Q: The target is a NUDIX hydrolase from Bacillaceae, with this sequence: MLTERGKVWLAAAGIVESEGKYLVVKKKYGGLKGQWSFPAGFVDAGETVDEAAVREVFEETGIIAETVGIAGIRTGVITNDISDNLIVFHMRKVGGTLASEATEIEESSFRTKQELLTDPGTSSMIPPFLNGLEKFMTEMNPGAQFGYTSYKLLSNQSND

The starting minibinder is: MTEEEIAEIARRYAYEGELDEEEVRAMSADDQSLLVRLMIEAQEEVTKGDYDDIQSAYLAAQRVAPEQLREYLRR

Computed backbone of the complex, before any changes:
């Protein structure tokens, strides 16, 4: 059954950096079992995409992180039908202690770029985001005046 | 193939991430249709709807039984 998400999917992932290492999770079950991936999940009703990234990072790993900017988007179509859209955030650790979510996460870890790029268990999505992302979008927040209950404007400020 | 044999293939994918894609491509269209449904249902149950695992199941179904996946999605 398609859950209540329909056929246009929106998800968020977090690339959490701390002291030159990147936060990754290894799934306990599923088609990605045994592979390192970034913490990620569907965006829920009532939250913005950056809030979803923060929430998923915490739920899966116990790490408290804040978004720095948008690292990129992965977008594709499955079987000419499902539009699968993942927004990937560059994030920094600001607290928490690594504690893997026990039901779905086998292990979570901070690993160096070199460790991830040389490990055959690293998801194929990880290298493109580690190899060349010098530029990302950062938050501007003028929207409270417009009556939104949650509003974020994300723009490319890394040029500064 | 029996329904239980097909269900075991689906559960093995959901728990272990293992799928013999040549074996699935050789299955009858009816068996593939059942497998696609069971794969997605088992994945939702086992992984609690986790984005990465749901996405991987749909992509796996597309690789091995694309017509049956399209039928499953009911455009």
């Amino acid at each position: 059954m398609l859950t209540e998400r329909g056929k246009v999917w929106l998800a968020a992932a977090g690339i959490v950096e701390s002291e030159g290492k990147y936060l990754v999770v290894k799934k306990k079950y599923g088609g990605l079992k045994g592979q390192w991936s970034f913490p990620a999940g569907f965006v829920d009703a009532g939250e913005t995409v950056d809030e979803a990234a923060v929430r998923e990072v915490f739920e899966e790993t116990g790490i408290i992180a804040e978004t720095v900017g948008i690292a990129g988007i992965r977008t594709g179509v499955i079987t000419n039908d499902i539009s699968d859209n993942l927004i990937v955030f560059h994030m920094r650790k600001v607290g928490g202690t690594l504690a893997s979510e026990a039901t779905e996460i086998e292990e979570s870890s901070f690993r160096t770029k070199q460790e991830l790029l040389t490990d055959p268990g690293t998801s194929s999505m990880i290298p493109p985001f580690l190899n060349g992302l010098e530029k990302f979008m950062t938050e501007m927040n003028p929207g409270a005046q417009f009556g939104y209950t949650s509003y974020k404007l994300l723009s490319n400020q890394s040029n500064d | 193939m029996t329904e239980e044999e097909i269900a075991e293939i689906a559960r093995r994918y959901a728990y272990e991430g293992e799928l013999d894609e040549e074996e699935v491509r050789a299955m009858s269209a009816d068996d593939q249709s059942l497998l696609v449904r069971l794969m997605i249902e088992a994945q939702e149950e086992v992984t609690k709807g986790d984005y990465d695992d749901i996405q991987s199941a749909y992509l796996a179904a597309q690789r091995v039984a694309p017509e049956q996946l399209r039928e499953y999605l009911r455009r």

A: Every structure and every effect on binding discussed here is a computed prediction, not a measurement.

Q: Binder Y58, in helix 4, rests against target W9, I78 and I82. Nearby Q62 contacts target I78 and T79 and hydrogen-bonds to the T79 backbone. Would you expect Y58E with Q62M to loosen the binder's hold?

A: Yes, the predicted hold is far looser, and no reliable bound arrangement emerges. Putting a charge where an aromatic ring covered a hydrophobic patch is a plausible cause, though Q62M may contribute. The starting design remains the incumbent.

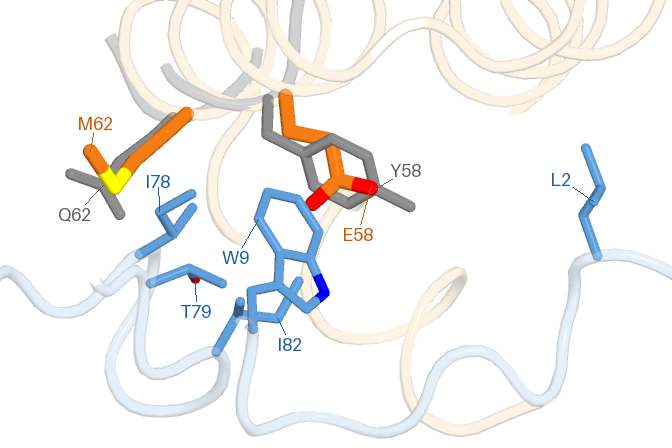
Y58E and Q62M near target W9, I78, T79 and I82, with old side chains gray, new ones orange and target residues blue. In every panel, a dashed line is a polar contact in that particular model; the description keeps to bonds found in a majority of the models.

Q: Binder A14 makes a backbone hydrogen bond with target G30, and V46 leans on target Y29. In the model, do A14M and V46F tighten or loosen the complex?

A: Neither; the modelled complex is about as tight, so the incumbent stays. M14 keeps the bond, which needs no particular side chain, and F46 still meets Y29. Extra bulk seems tolerated here but unrewarded.

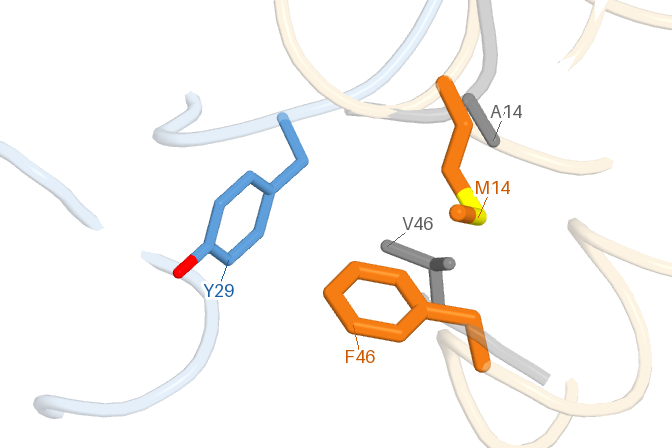
A14M and V46F with target Y29.

Q: Binder D52 forms a salt bridge with target K27 and touches L32, while L69 lies against target T79. Should I expect D52V with L69F to boost binding?

A: No, expect little change, and neither is kept. V52 and F69 retain the L32 and T79 contacts. Binder D53 takes over the bridge to K27, which may cushion the loss of D52's charge.

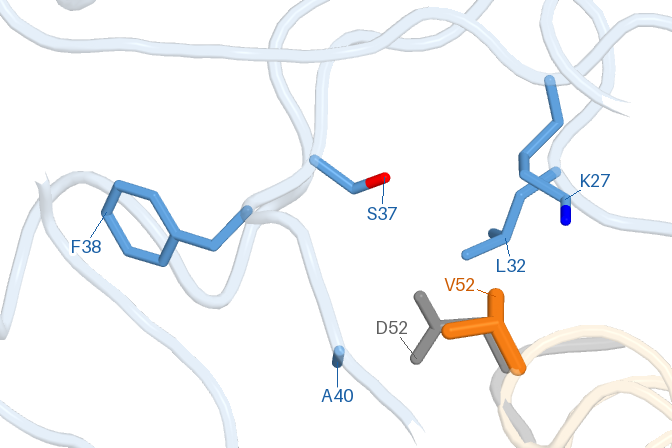
D52V near target K27, L32 and F38.

Q: What happens to binding in the L69I variant, which changes only that helix 5 contact with target T79?

A: It likely stays put, as does the incumbent. I69 only grazes T79, but binder L73 now reaches that residue, perhaps compensating.

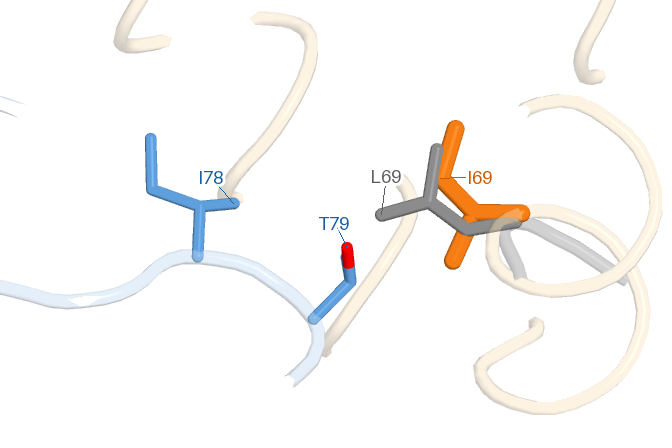
L69I beside target I78 and T79.

Q: Binder K48, in a loop, just brushes target E104. Would you expect K48S to loosen the hold?

A: No, the predicted hold is essentially unchanged, and the mutation is dropped. Serine is equally marginal there, suggesting that the lysine gained little from the nearby opposite charge.

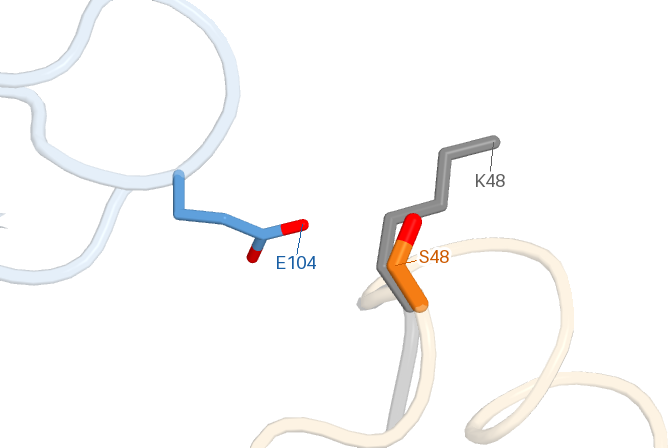
K48S near target E104.

Q: Back to binder Q62, which sits on target I78 and T79. In the model, does Q62S alone tighten or loosen the complex?

A: It tightens the modelled complex and becomes the incumbent. S62 nestles against target G147 and hydrogen-bonds to its backbone, while binder R70 gains a hydrogen bond to T79. A shorter polar side chain may let helix 4 settle closer to the target's G147 loop.

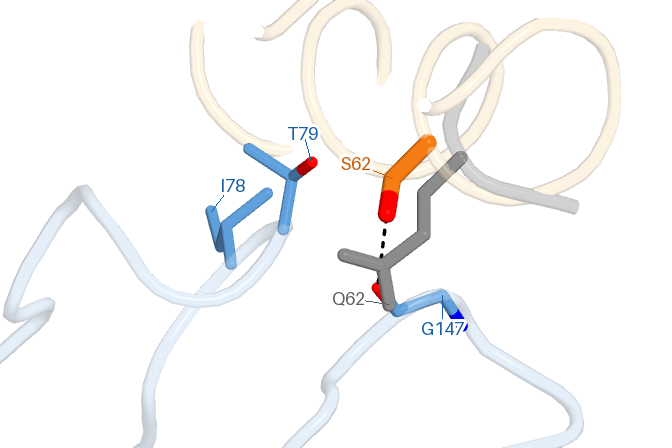
Q62S among target I78, T79 and G147.

Q: Binder T47 lies at the fringe of target Y29 and E104, and R75, the last residue, contacts target L2. Should I expect T47S with R75Q to boost binding?

A: Yes, a boost is likely, and both carry forward. S47 remains peripheral and Q75 has little contact with L2, so the contacts do not explain the gain or show which mutation matters.

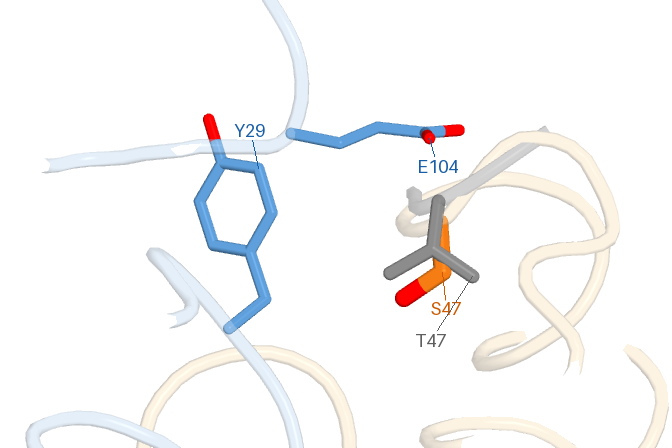
T47S near target Y29 and E104.

Q: Binder Q43, in helix 3, hardly reaches target G30. What happens to binding in the Q43N variant?

A: It likely stays about level, so Q43 remains. N43 is just as peripheral. Binder S56 gains a hydrogen bond to the target G31 backbone while binder G17 loses one to G30, possibly an even trade.

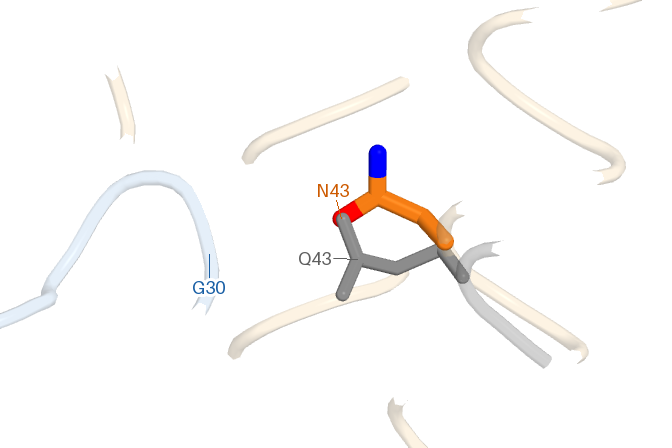
Q43N near target G30.

Q: In the incumbent, binder D53 skims target K27, Y29 and G30, and S62 makes only faint contact with target I78 and T79. Would you expect D53Q with S62Q to loosen the hold?

A: Yes, the predicted hold loosens greatly, and both are discarded. Q53 hydrogen-bonds to the backbone of Y29 and G31, and Q62 to T79, but binder P66 and R70 lose their bonds to T79. The longer side chains may buy local contacts at the cost of helix 5's fit.

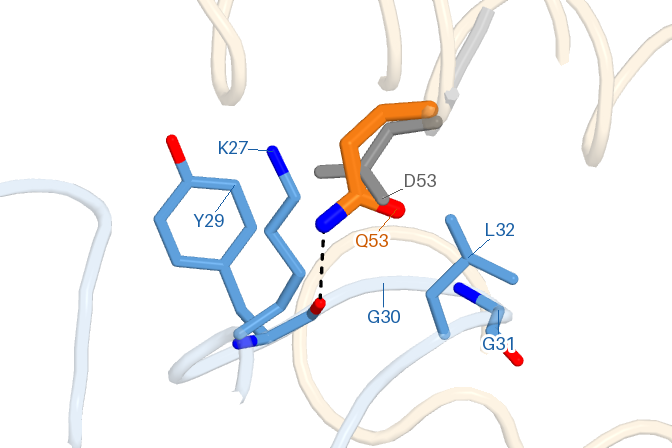
D53Q near target K27, Y29, G30 and G31.

Q: Binder Y15, in helix 1, rests on target Y29. In the model, does Y15R, paired with that same S62Q reversal, tighten or loosen the complex?

A: It loosens the modelled complex, so the incumbent stands. R15 only skirts the target's K28 to K33 loop, trading aromatic packing for a positive charge near lysines. Q62 returns to I78 and T79, and binder P66 again loses its bond. Either mutation could be responsible, though serine has already outdone glutamine at 62.

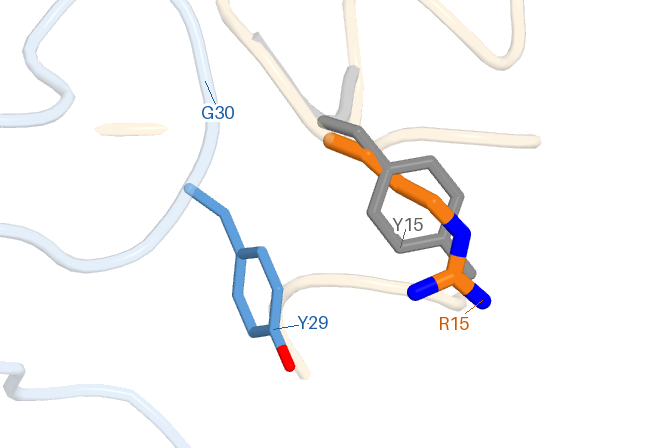
Y15R near target Y29 and G30.

Q: Binder Y51 sits among target A11, G41, F42, D84 and L86, hydrogen-bonding to R74 and D84. Binder R70 touches and hydrogen-bonds to target T79. Should I expect Y51R with R70Y to boost binding?

A: No, expect a steep decline, with no dependable pose; neither is kept. Arginine probably suits this largely hydrophobic pocket poorly, especially beside target R74, but the change at 70 may also count.

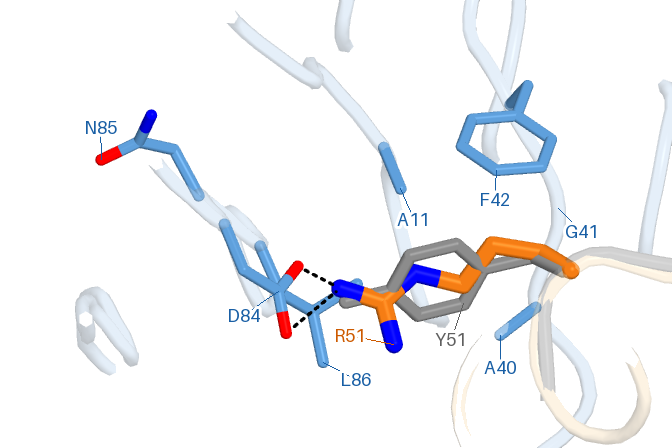
Y51R among target A11, G41, F42, D84 and L86.

Q: What happens to binding in the Y51F variant, which removes only the hydroxyl from that pocket?

A: It likely goes down, so tyrosine stays. F51 still meets target A11, G41 and F42, but loses the hydrogen bonds to R74 and D84 and the packing against D84 and L86. The hydroxyl appears to secure the ring at the pocket's polar end.

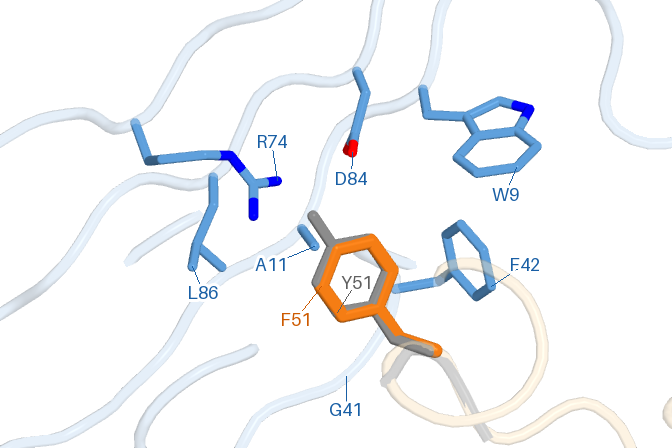
Y51F with target A11, G41, F42, R74, D84 and L86.

Q: Binder V46 touches target Y29, and Q55, in helix 4, hydrogen-bonds to target D84. Would you expect V46I with Q55K to loosen the hold?

A: No, the predicted hold tightens, making this the incumbent. I46 stays on Y29, while K55 loses the hydrogen bond and sits near the like charge of target R74. Isoleucine might fit better, or lysine might feel D84's attraction, but the contacts offer no clear explanation and neither mutation is isolated.

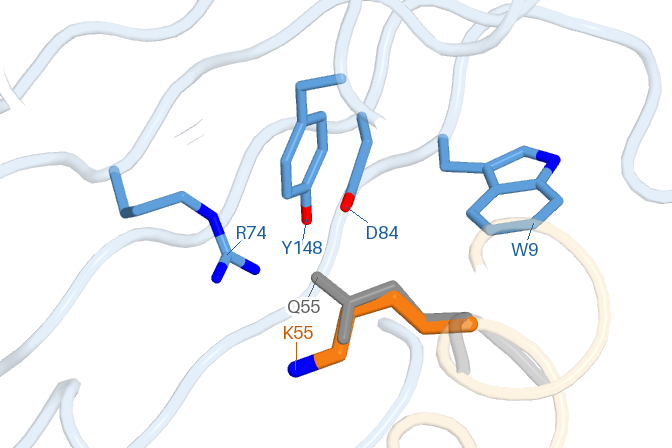
Q55K near target W9, R74, D84 and Y148.

Q: Binder E16 forms a salt bridge with target K33, and the backbone of P66 hydrogen-bonds to target T79. In the model, do E16Q and P66H tighten or loosen the complex?

A: They loosen the modelled complex drastically, leaving no trustworthy pose, and are dropped. Glutamine cannot supply the bridge's charge, and replacing proline may disturb helix 5. Their shares cannot be separated.

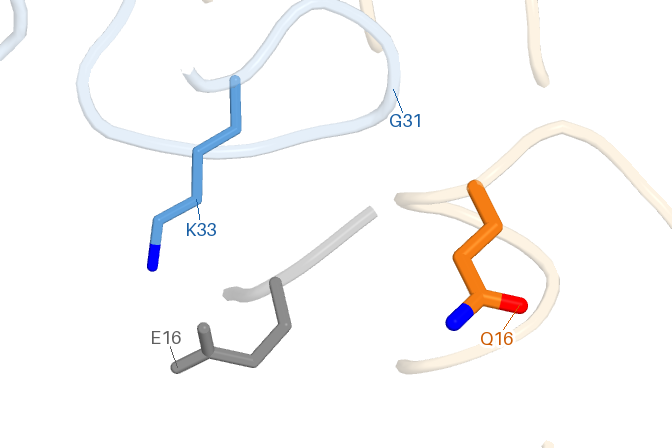
E16Q near target G31 and K33, with the variant laid onto the earlier design's pose.

Q: Binder L73, in helix 5, lies against target D81 and I82 and hydrogen-bonds through its backbone to target K7. Should I expect L73F to boost binding?

A: No, expect a decline, so leucine stays. F73 touches K7 and I82 but loses the backbone bond and the D81 contact. The larger ring may push this end of the helix out of position.

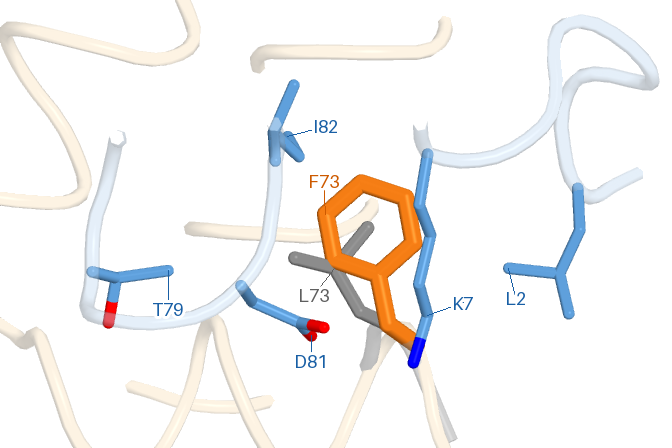
L73F among target K7, D81 and I82.

Q: Binder E44 forms a salt bridge with target R5, and D53 lies at the edge of target K27, Y29 and G30. What happens to binding in the E44K, D53S variant?

A: It likely goes down, and the incumbent holds. K44 finds no lasting partner, and S53 only grazes Y29. Removing two acids near positive target residues probably costs attraction, though neither is tested alone.

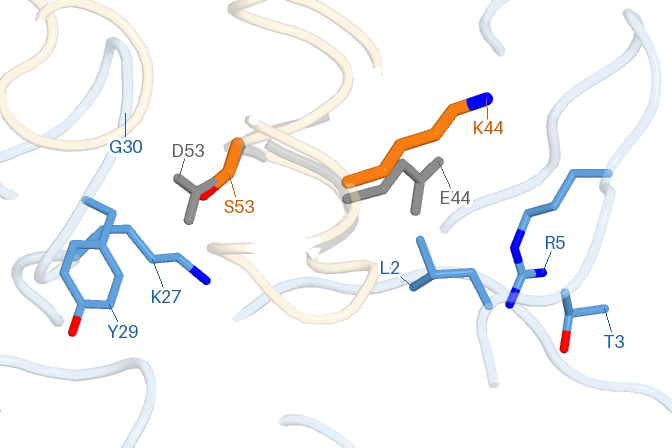
E44K and D53S near target R5, K27, Y29 and G30.

Q: In the current incumbent, binder S62 hydrogen-bonds to the target G147 backbone. R63 bonds to the target F146 backbone and rests on both residues. Would you expect S62D with R63Q to loosen the hold?

A: Yes, the predicted hold loosens, and neither is adopted. D62 hydrogen-bonds to target T79 instead, Q63 makes no stable contact, and binder L59 loses target F146, G147 and Y148. The pair apparently releases that whole stretch.

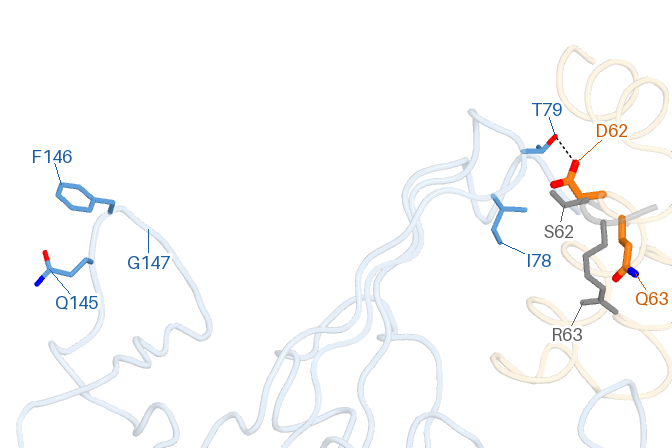
S62D and R63Q near target T79, F146 and G147.

Q: Which design comes out best overall?

A: The one carrying V46I, T47S, Q55K, Q62S and R75Q, predicted to bind far better than the start, with a confidently modelled interface: MTEEEIAEIARRYAYEGELDEEEVRAMSADDQSLLVRLMIEAQEEISKGDYDDIKSAYLAASRVAPEQLREYLRQ

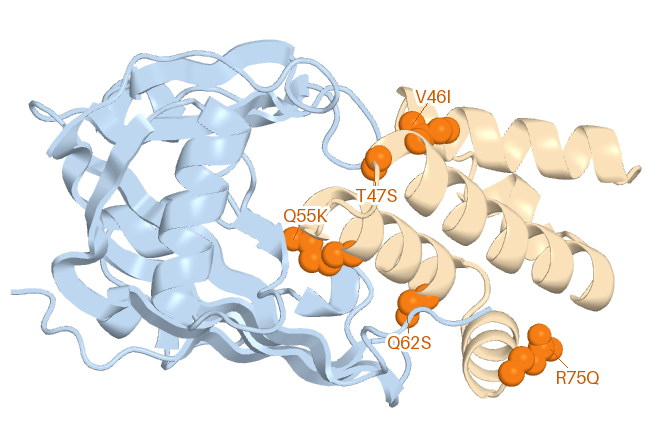
The final complex, with the target pale blue, the binder pale orange and side chains that differ from the start as orange spheres.

Q: What does this target want from a binder?

A: The predictions favor a core built on helix 4. Position 51 wants tyrosine, its ring against target A11, G41, F42 and L86 and its hydroxyl reaching R74 and D84. Small, neutral serine is favored at 62, near target G147, with L59 and R63 engaging the same stretch. Leucine is preferred to phenylalanine at 73, against target D81 and I82.

Evidence from paired mutations, and so less certain, supports aromatics at 58, over target W9, I78 and I82, and at 15, on target Y29. It also supports acids at 16 and 44, facing target K33 and R5, and keeping P66 and R70 by target T79. Positions 43, 46, 48 and 69 tolerate the substitutions tried.

The predictions argue against charges in place of the interface aromatics, losing the Y51 hydroxyl, and longer side chains at 62, even when they make hydrogen bonds of their own.